A nanobody against PqqD, mutation by mutation

The surface that this nanobody covers on coenzyme PQQ synthesis protein D (PqqD) from Terriglobus runs from a pair of neighboring glutamates, across a short strand, to helices that carry both hydrophobic and charged side chains. All structures and binding outcomes described here are computed rather than measured.

The target sequence is: MLKNMAIEIRGDSVIRRAEGWLSAWVGEELVMMSADTGTCISLSPTGGRTWELLETPRQLDSLVDELVHEYGATDDEVRTDVLTFLERLQKEGGITVGESTAA

The starting nanobody is: QVQLVESGGGLVQAGGSLRLSCAASGRTSSIYVVGWFRQAPGKEREIVGAIRWSDGSTYYADSVRGRVTISRDYAQNTVYLQMNSLKPEDTAVYYCAAQGPFGIVDYADEEQYVYWGQGTQVTVSS

Predicted starting complex, target first:
């Protein structure tokens, strides 16, 4: 089946912040605001931490490994939650997903 | 792995008050936000309000602002919905729901709530 809107997020997919978002912590939530669309998104503490880790582009596997280390949950639990979150953030235009350059 | 059980529903006269309870059990560390929703006969389910588990910050729908209060008892893992000045249009099934710890926070967006109770009926007689 052909993909027609966004690249599927795989373990080796490279995740990066989209341009044009400002962000700041407001209490325990990270608030993002798009200059282009005016969209305002609030992220949970772990969602906000995920955004911080994406200051540099990361493969999904690397991102999950870091979050598992920081929060002590199982890989499967974190991976599921992160994928759901990233898919929603991609729909809002907050991140882009690229293909791996690994050999 | 989180269970939510509502209680406190029933029949009340217009102008009266009622307090609903939502008891959380299981993996309660997976709760970030608890929300109250309601569904009147023939209508779409709608947000009433929500409370952030960690610090008790509250959010209310405009349609109920000033008439409801959401609070929590952290020690008992319980959230309350206090409703005052009840009107016949408040008649609905009231649901407790929870958002998990990862993601986008949108207190009114039903799709962000992953755990749901079975609901409790509130009937306001005129």
């Amino acid at each position: 089946m052909l993909k027609n809107m966004a690249i599927e997020i795989r373990g080796d997919s490279v995740i990066r912040r989209a341009e044009g978002w400002l962000s700041a912590w407001v209490g325990e939530e990270l608030v993002m605001m798009s200059a282009d669309t005016g969209t305002c998104i609030s992220l949970s503490p772990t969602g906000g931490r995920t955004w911080e880790l994406l200051e540099t582009p990361r493969q999904l596997d690397s991102l999950v490994d870091e979050l598992v280390h920081e929060y002590g949950a199982t890989d499967d639990e974190v991976r599921t939650d992160v994928l759901t979150f990233l898919e929603r953030l991609q729909k809002e235009g907050g991140i882009t997903v690229g293909e791996s350059t690994a050999a | 792995q989180v269970q939510l059980v509502e209680s406190g529903g029933g029949l009340v006269q217009a102008g009266g008050s009622l307090r609903l309870s939502c008891a959380a059990s299981g993996r309660t560390s997976s709760i970030y936000v608890v929300g109250w929703f309601r569904q009147a006969p023939g209508k779409e389910r709608e947000i009433v309000g929500a409370i952030r588990w960690s610090d008790g910050s509250t959010y209310y729908a405009d349609s109920v602002r000033g008439r409801v209060t959401i609070s929590r008892d952290y020690a008992q893992n319980t959230v309350y919905l206090q409703m005052n000045s009840l009107k016949p249009e408040d008649t609905a099934v009231y649901y407790c729901a929870a958002q998990g710890p990862f993601g986008i926070v949108d207190y009114a967006d039903e799709e962000q709530y992953v755990y749901w109770g079975q609901g409790t009926q509130v009937t306001v007689s005129s």

Residues are numbered sequentially along each chain, without an antibody numbering scheme. All three of the binder's recognition loops reach the target at the outset. CDR1 meets target Glu29 and Glu77, CDR2 faces target Glu28 and Glu29, and CDR3 runs along target Ile41 to Ser44 and onto the helices. Each candidate is made from the best design so far.

The first candidate carries F102I in CDR3. When this mutation is applied, predicted binding strengthens. Binder Phe102 rests against target Thr46, Leu67, Asp81 and Val82, whereas Ile102 keeps Thr46 and Asp81 and trades the others for Tyr71 and Phe85. The smaller, branched side chain may settle more comfortably between the helices. F102I is carried forward.

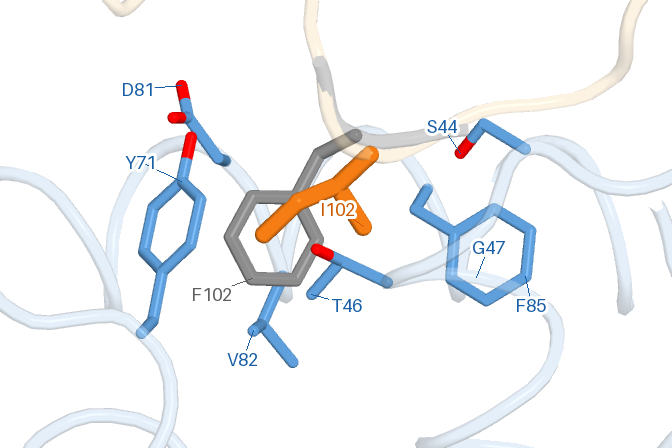
F102I is shown near target Thr46, Tyr71, Asp81 and Phe85, with the old side chain gray, the new one orange and target residues blue. Dashes in these pictures mark polar contacts in a single prediction; only those that persist from model to model count as bonds in the text.

Relative to the best design so far, I102M seems to leave modelled complex formation about the same. Binder Met102 still touches target Thr46, Asp81 and Phe85, exchanges Tyr71 for Val82, and adds a backbone hydrogen bond to Ser44. The site apparently accepts a flexible hydrophobic chain about as well as a branched one. Ile102 stays.

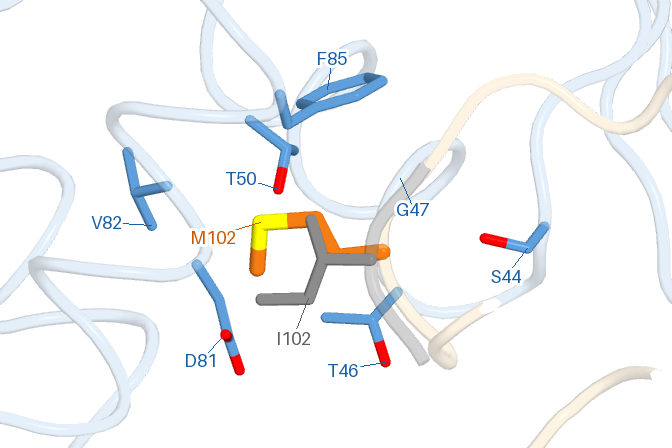
I102M is shown among target Thr46, Asp81, Val82 and Phe85.

The predicted affinity conferred by W53L/Q112E exceeds that of the best design so far. In CDR3, Gln112 only grazes target Arg88, while Glu112 lies against it and forms a salt bridge, a pairing of opposite charges. Position 53 in CDR2 has no stable target contact before or after. Elsewhere, binder Tyr32 gains a hydrogen bond to target Glu28. The salt bridge is a tempting explanation, but the mutations arrive together, so neither can claim the gain. Both are kept.

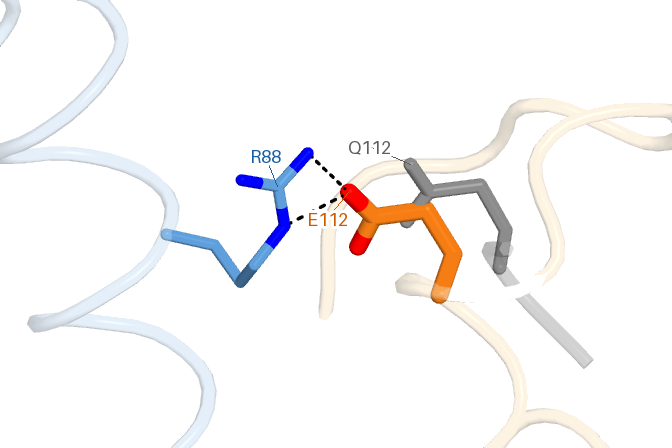
Q112E is shown beside target Arg88.

The binder bearing Y32F is predicted to engage the target far less tightly than the best design so far does. Tyr32, in CDR1, hydrogen-bonds to target Glu28 and Glu29. Phe32 still lies against target Ser44 and Pro45 but loses the glutamates, and binder Arg52 loses its salt bridge to Glu28. Since the mutation removes only a hydroxyl, that group probably helps organize the contacts around this acidic patch. Tyr32 stays.

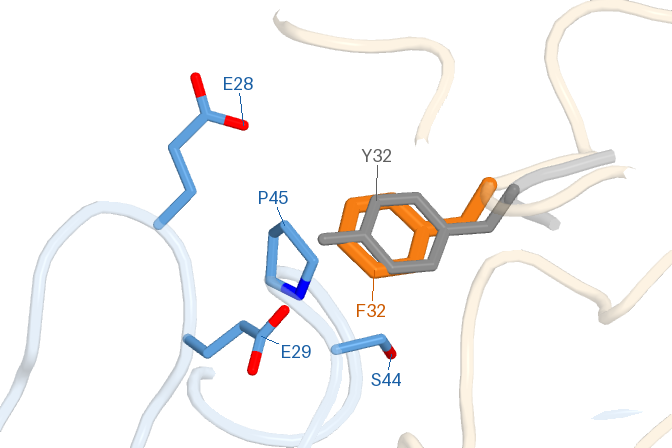
Y32F is shown with target Glu28, Glu29, Ser44 and Pro45.

If the binder undergoes I104L, its complex with the target is expected to form less readily. Ile104, in CDR3, nestles among target Ile41, Phe85, Arg88 and Leu89. Leu104 keeps Phe85 and Leu89 and reaches Leu43, but gives up Ile41 and Arg88. The hydrogen bond from binder Tyr32 to target Glu28 also goes. Leucine and isoleucine differ only in where they branch, which suggests that shape matters here. The mutation is dropped.

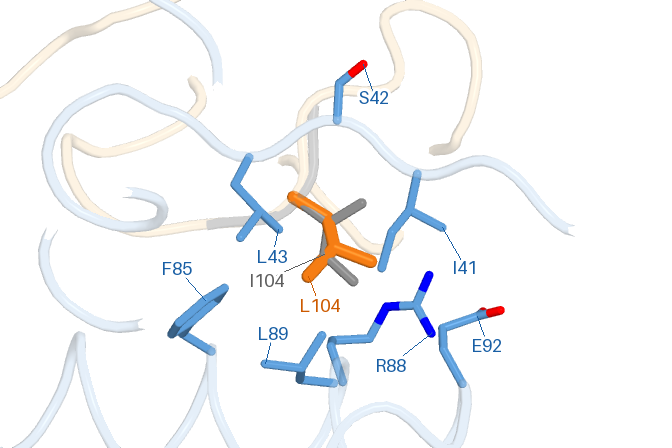
I104L is shown among target Ile41, Leu43, Phe85, Arg88 and Leu89.

For the I104Q variant, predicted binding deteriorates sharply. The complex cannot be modelled with confidence, so there are no new contacts to interpret. A reasonable guess is that a polar amide is costly to bury where binder Ile104 meets target Ile41, Phe85 and Leu89. Ile104 stays.

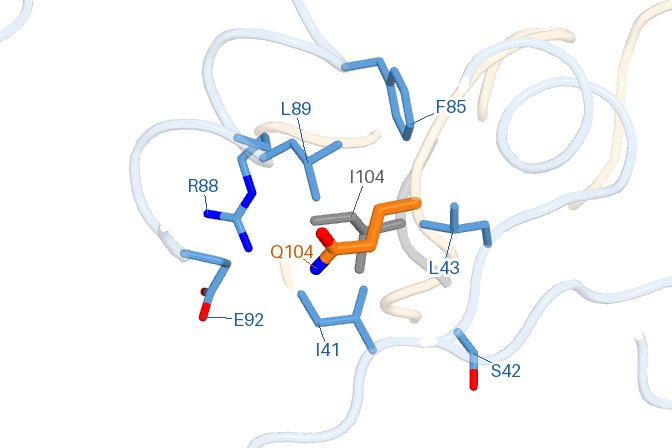
I104Q is shown with target Ile41, Phe85, Arg88 and Leu89.

When P101R is applied, the modelled association with the target strengthens. This CDR3 position makes a backbone hydrogen bond to target Ser44 with either residue, so its direct contacts do not explain the gain. A close approach of like charges, binder Asp55 and target Glu28, disappears elsewhere. Arginine may suit the neighborhood of target Asp81, or removing proline may relax the loop. P101R is carried forward.

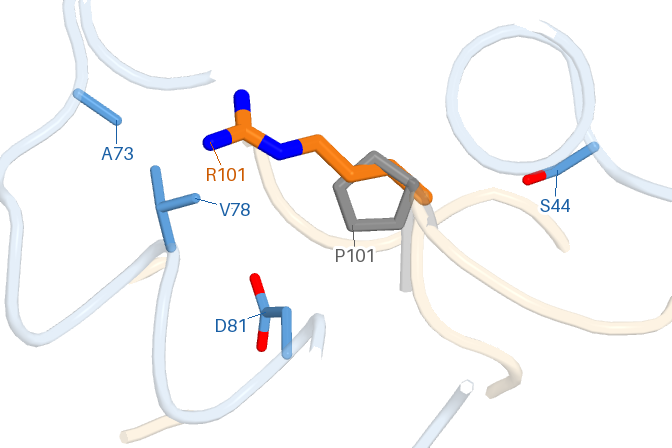
P101R is shown near target Ser44, Val78 and Asp81.

Relative to the best design so far, R52Y is predicted to disfavor complex formation. Arg52, in CDR2, forms salt bridges with target Glu28 and Glu29, while Tyr52 merely brushes Glu29. Binder Tyr32 and Ser54 also lose their hydrogen bonds to Glu28. The positive charge probably holds the acidic patch where its other partners can reach it. Arg52 stays.

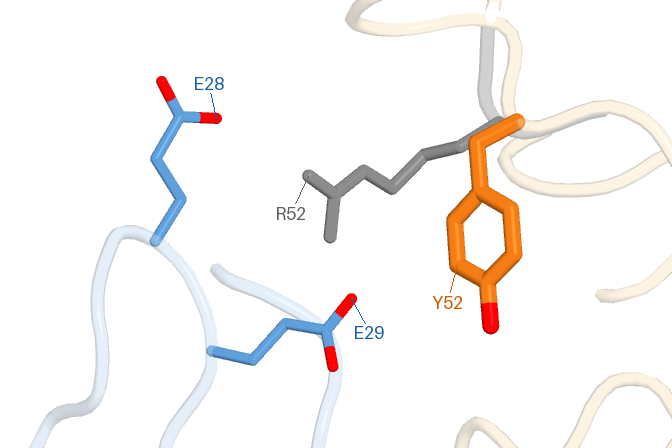
R52Y is shown beside target Glu28 and Glu29.

The computed affinity conferred by G103S/D109N exceeds that of the best design so far. Both positions lie in CDR3. Ser103 preserves the backbone hydrogen bonding of Gly103 to target Ser44, and Asn109, like Asp109, hardly reaches target Arg88. Binder Asp55 even returns to the vicinity of target Glu28. These contacts leave the improvement unexplained, although serine may make the loop less floppy than glycine does. Both mutations are kept.

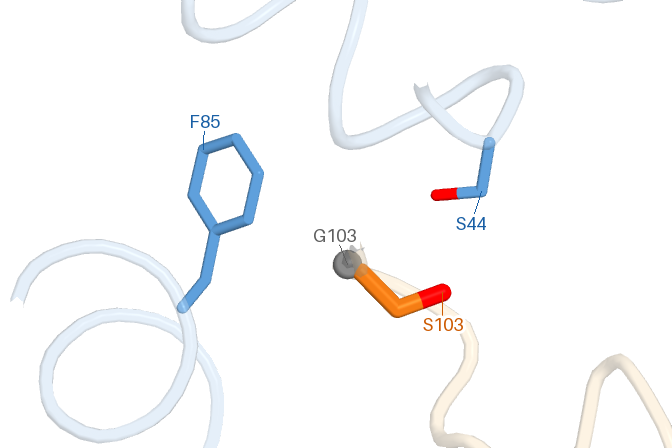
G103S is shown with target Ser44 and Phe85.

The binder bearing I102Y/E112R is expected to engage the target about as tightly as the best design so far does. Binder Tyr102 keeps the contacts of isoleucine and adds target Leu67 and Val82. Binder Arg112 pairs with target Glu92, whereas Glu112 pairs with Arg88, and neighboring binder Glu111 exchanges its salt bridge to Arg88 for a backbone hydrogen bond. Gains and losses may cancel, or each mutation may be nearly neutral. Neither is adopted.

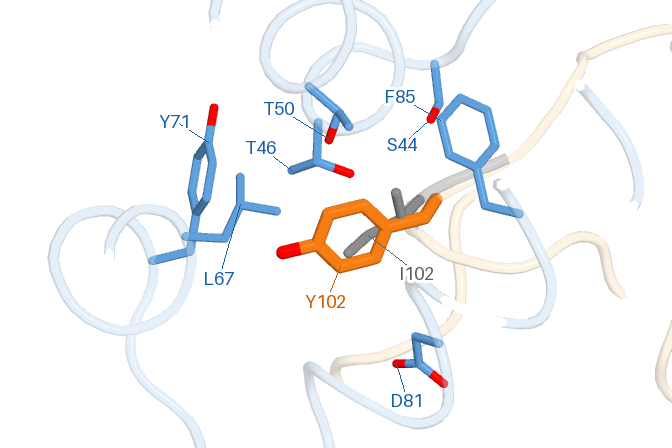
I102Y is shown among target Thr46, Leu67, Asp81 and Phe85.

If the binder undergoes R27K/V114D, the complex is predicted to form far less readily. Arg27, in CDR1, bridges to target Glu77 and Asp81, but Lys27 pairs only with Glu77. In CDR3, Val114 touches target Thr84, and Asp114 replaces that contact with a salt bridge to target Arg88. Losing arginine's broad charged tip, losing valine's nonpolar contact, or both could be responsible. A new salt bridge is clearly no guarantee of progress, and the pair is dropped.

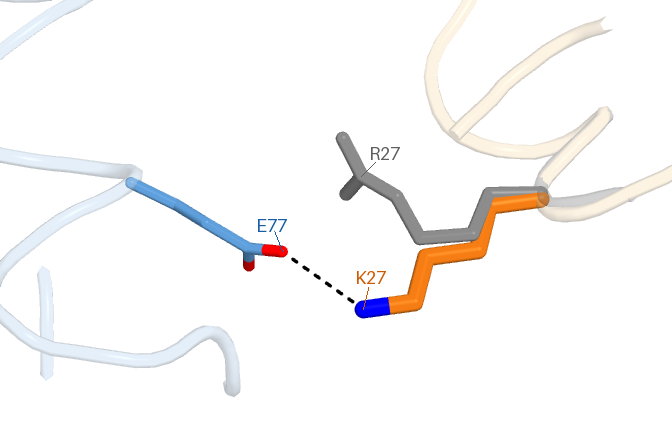
R27K is shown beside target Glu77, with the old binder laid onto the new pose.

For the R27S/S54Q variant, computed binding deteriorates. Binder Ser27 is short and uncharged, scarcely reaching target Glu77 and forming no salt bridge to it or to Asp81. In CDR2, Gln54 keeps the hydrogen bond that serine makes to target Glu28, yet binder Tyr32 loses that glutamate and binder Arg52 no longer lies snugly against it. Either site could account for the decline, and neither mutation is kept.

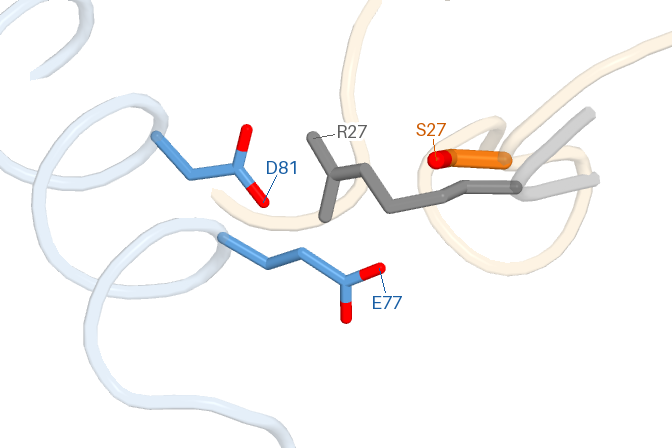
R27S is shown with target Glu77 and Asp81.

When I104T/V105G is applied, the predicted hold on the target weakens greatly. Binder Thr104 trades target Leu89 for Leu43 and brings a hydroxyl into hydrophobic surroundings. Binder Val105 covers target Glu29, Ser42, Leu43 and Ser44 and bonds backbone to backbone with Ser42, while Gly105 retains only a faint touch on Ser42. Glycine could make the same backbone bond, so its loss hints that side chains hold this stretch in place. A new salt bridge from binder Asp106 to target Arg88 does not rescue the candidate, which is set aside.

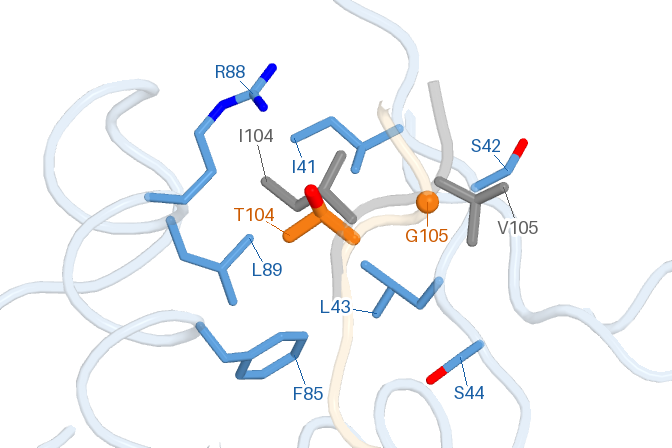
I104T/V105G is shown along target Ile41 to Ser44 and near Phe85, Arg88 and Leu89.

Relative to the best design so far, Y32E seems to strongly disfavor the modelled complex. Binder Glu32 keeps none of tyrosine's contacts with target Glu28, Glu29, Ser44 and Pro45, and binder Arg52 and Ser54 lose their links to Glu28. The acidic patch probably repels the new negative charge, compounding the loss of the ring and hydroxyl. Tyr32 stays.

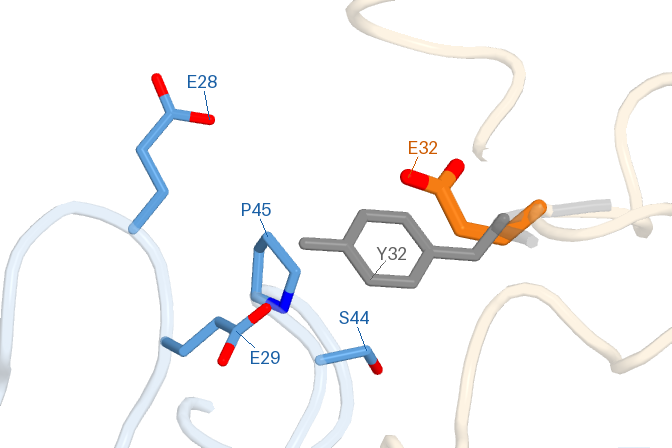
Y32E is shown near target Glu28, Glu29, Ser44 and Pro45.

The predicted affinity conferred by E112N trails that of the best design so far. Binder Asn112 hydrogen-bonds to target Arg88 but lacks the salt bridge and close fit of Glu112. It also removes a like-charge approach to target Glu92, which apparently does not compensate. This single mutation supports the idea that a charge pair is useful here, and Glu112 stays.

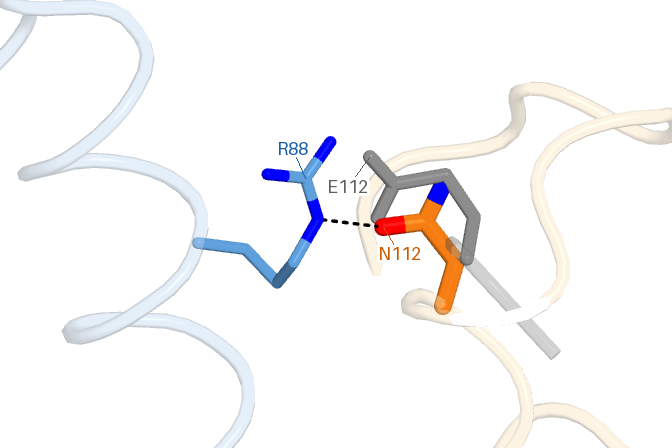
E112N is shown beside target Arg88.

The binder bearing S54Y/I102D is expected to engage the target much less tightly than the best design so far does. Binder Tyr54 leans on target Glu28 without serine's hydrogen bond, and binder Tyr32 loses Glu28. Binder Asp102 gains hydrogen bonds to target Thr50 and the Gly47 backbone, but puts a negative charge against Asp81 and Phe85. Burying that charge and crowding the acidic patch are both plausible costs. The pair is dropped.

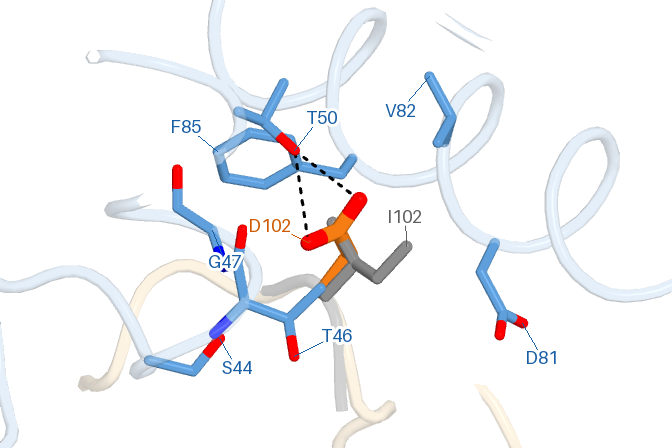
I102D is shown among target Thr46, Gly47, Thr50, Asp81 and Phe85.

If the binder undergoes I102F/S103F, the modelled complex forms far less readily. Binder Phe102 adds target Leu67 and Val82 to its contacts, and binder Phe103 presses against target Ser44 while keeping the backbone bonds. However, binder Tyr32 loses target Glu29 and its close fit against Glu28. Adjacent bulky rings may shift how the binder sits. Phe102 has already fared worse than isoleucine, so the decline cannot be assigned to Phe103 alone. Neither is kept.

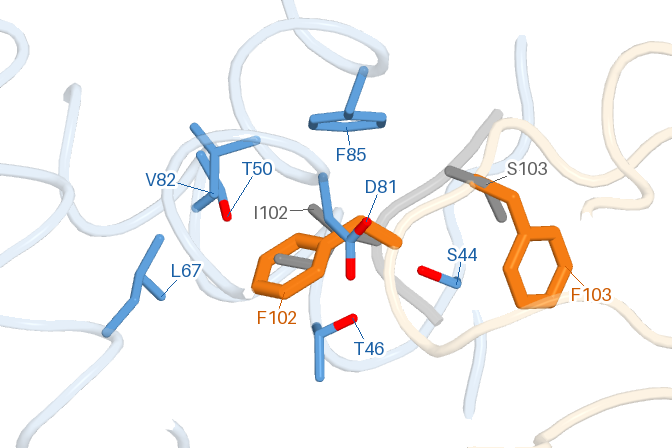
I102F/S103F is shown with target Ser44, Thr46, Leu67, Val82 and Phe85.

For the Y32W variant, predicted binding deteriorates greatly. Binder Trp32 touches target Glu28, Ser44 and Pro45 but hydrogen-bonds to neither glutamate, and binder Arg52 loses its salt bridge to Glu28. A larger ring apparently cannot stand in for a well-placed hydroxyl. Tyr32 stays.

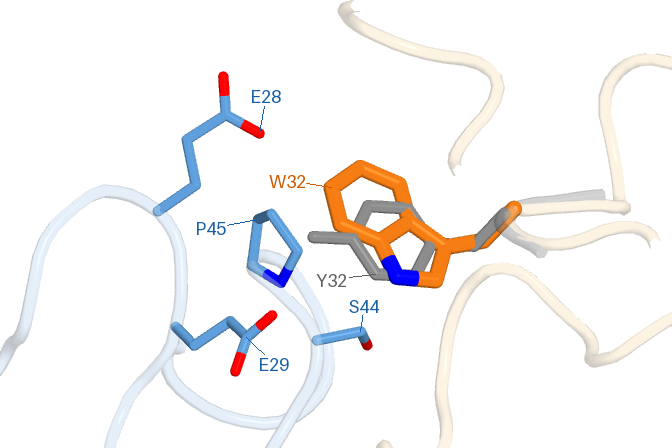
Y32W is shown with target Glu28, Glu29, Ser44 and Pro45.

The best design overall carries W53L/P101R/F102I/G103S/D109N/Q112E. It is predicted to bind far better than the starting nanobody, and its interface is modelled with confidence.

Its sequence is: QVQLVESGGGLVQAGGSLRLSCAASGRTSSIYVVGWFRQAPGKEREIVGAIRLSDGSTYYADSVRGRVTISRDYAQNTVYLQMNSLKPEDTAVYYCAAQGRISIVDYANEEEYVYWGQGTQVTVSS

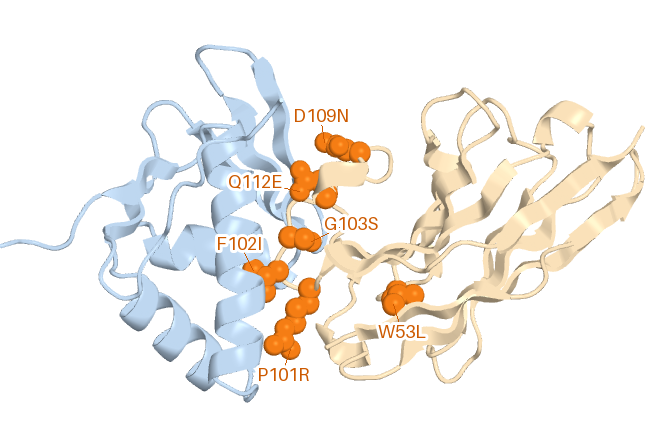
The whole final complex is shown with the target pale blue, the binder pale orange and the side chains that differ from the start as orange spheres.

Against this target, the predictions favor a hydrophobic CDR3 center flanked by matching charges. The backbones of binder Ser103 and Val105 bond to target Ser44 and Ser42, while binder positions 102 and 104 fit around target Phe85. Position 102 does well with isoleucine or methionine, and position 104 prefers isoleucine even to leucine. A small residue at 103 and valine at 105 look prudent, though that evidence comes from paired mutations.

At target Glu28 and Glu29, the predictions favor binder Tyr32 with its hydroxyl and a positive Arg52, accompanied by Ser54. Binder Arg27 faces target Glu77 and Asp81, and in the final model binder Arg101 also pairs with Asp81. Binder Glu111 and Glu112 answer the positive charge of target Arg88.

The changes to avoid are replacing binder Tyr32, neutralizing position 52 or 112, and making position 104 polar. Paired mutations also warn against an acid at 102 and bulk at 54 or 103. Many of the candidates with weaker predicted binding disturb contacts at target Glu28 and Glu29, even from another loop, so each mutation is best judged across the whole interface.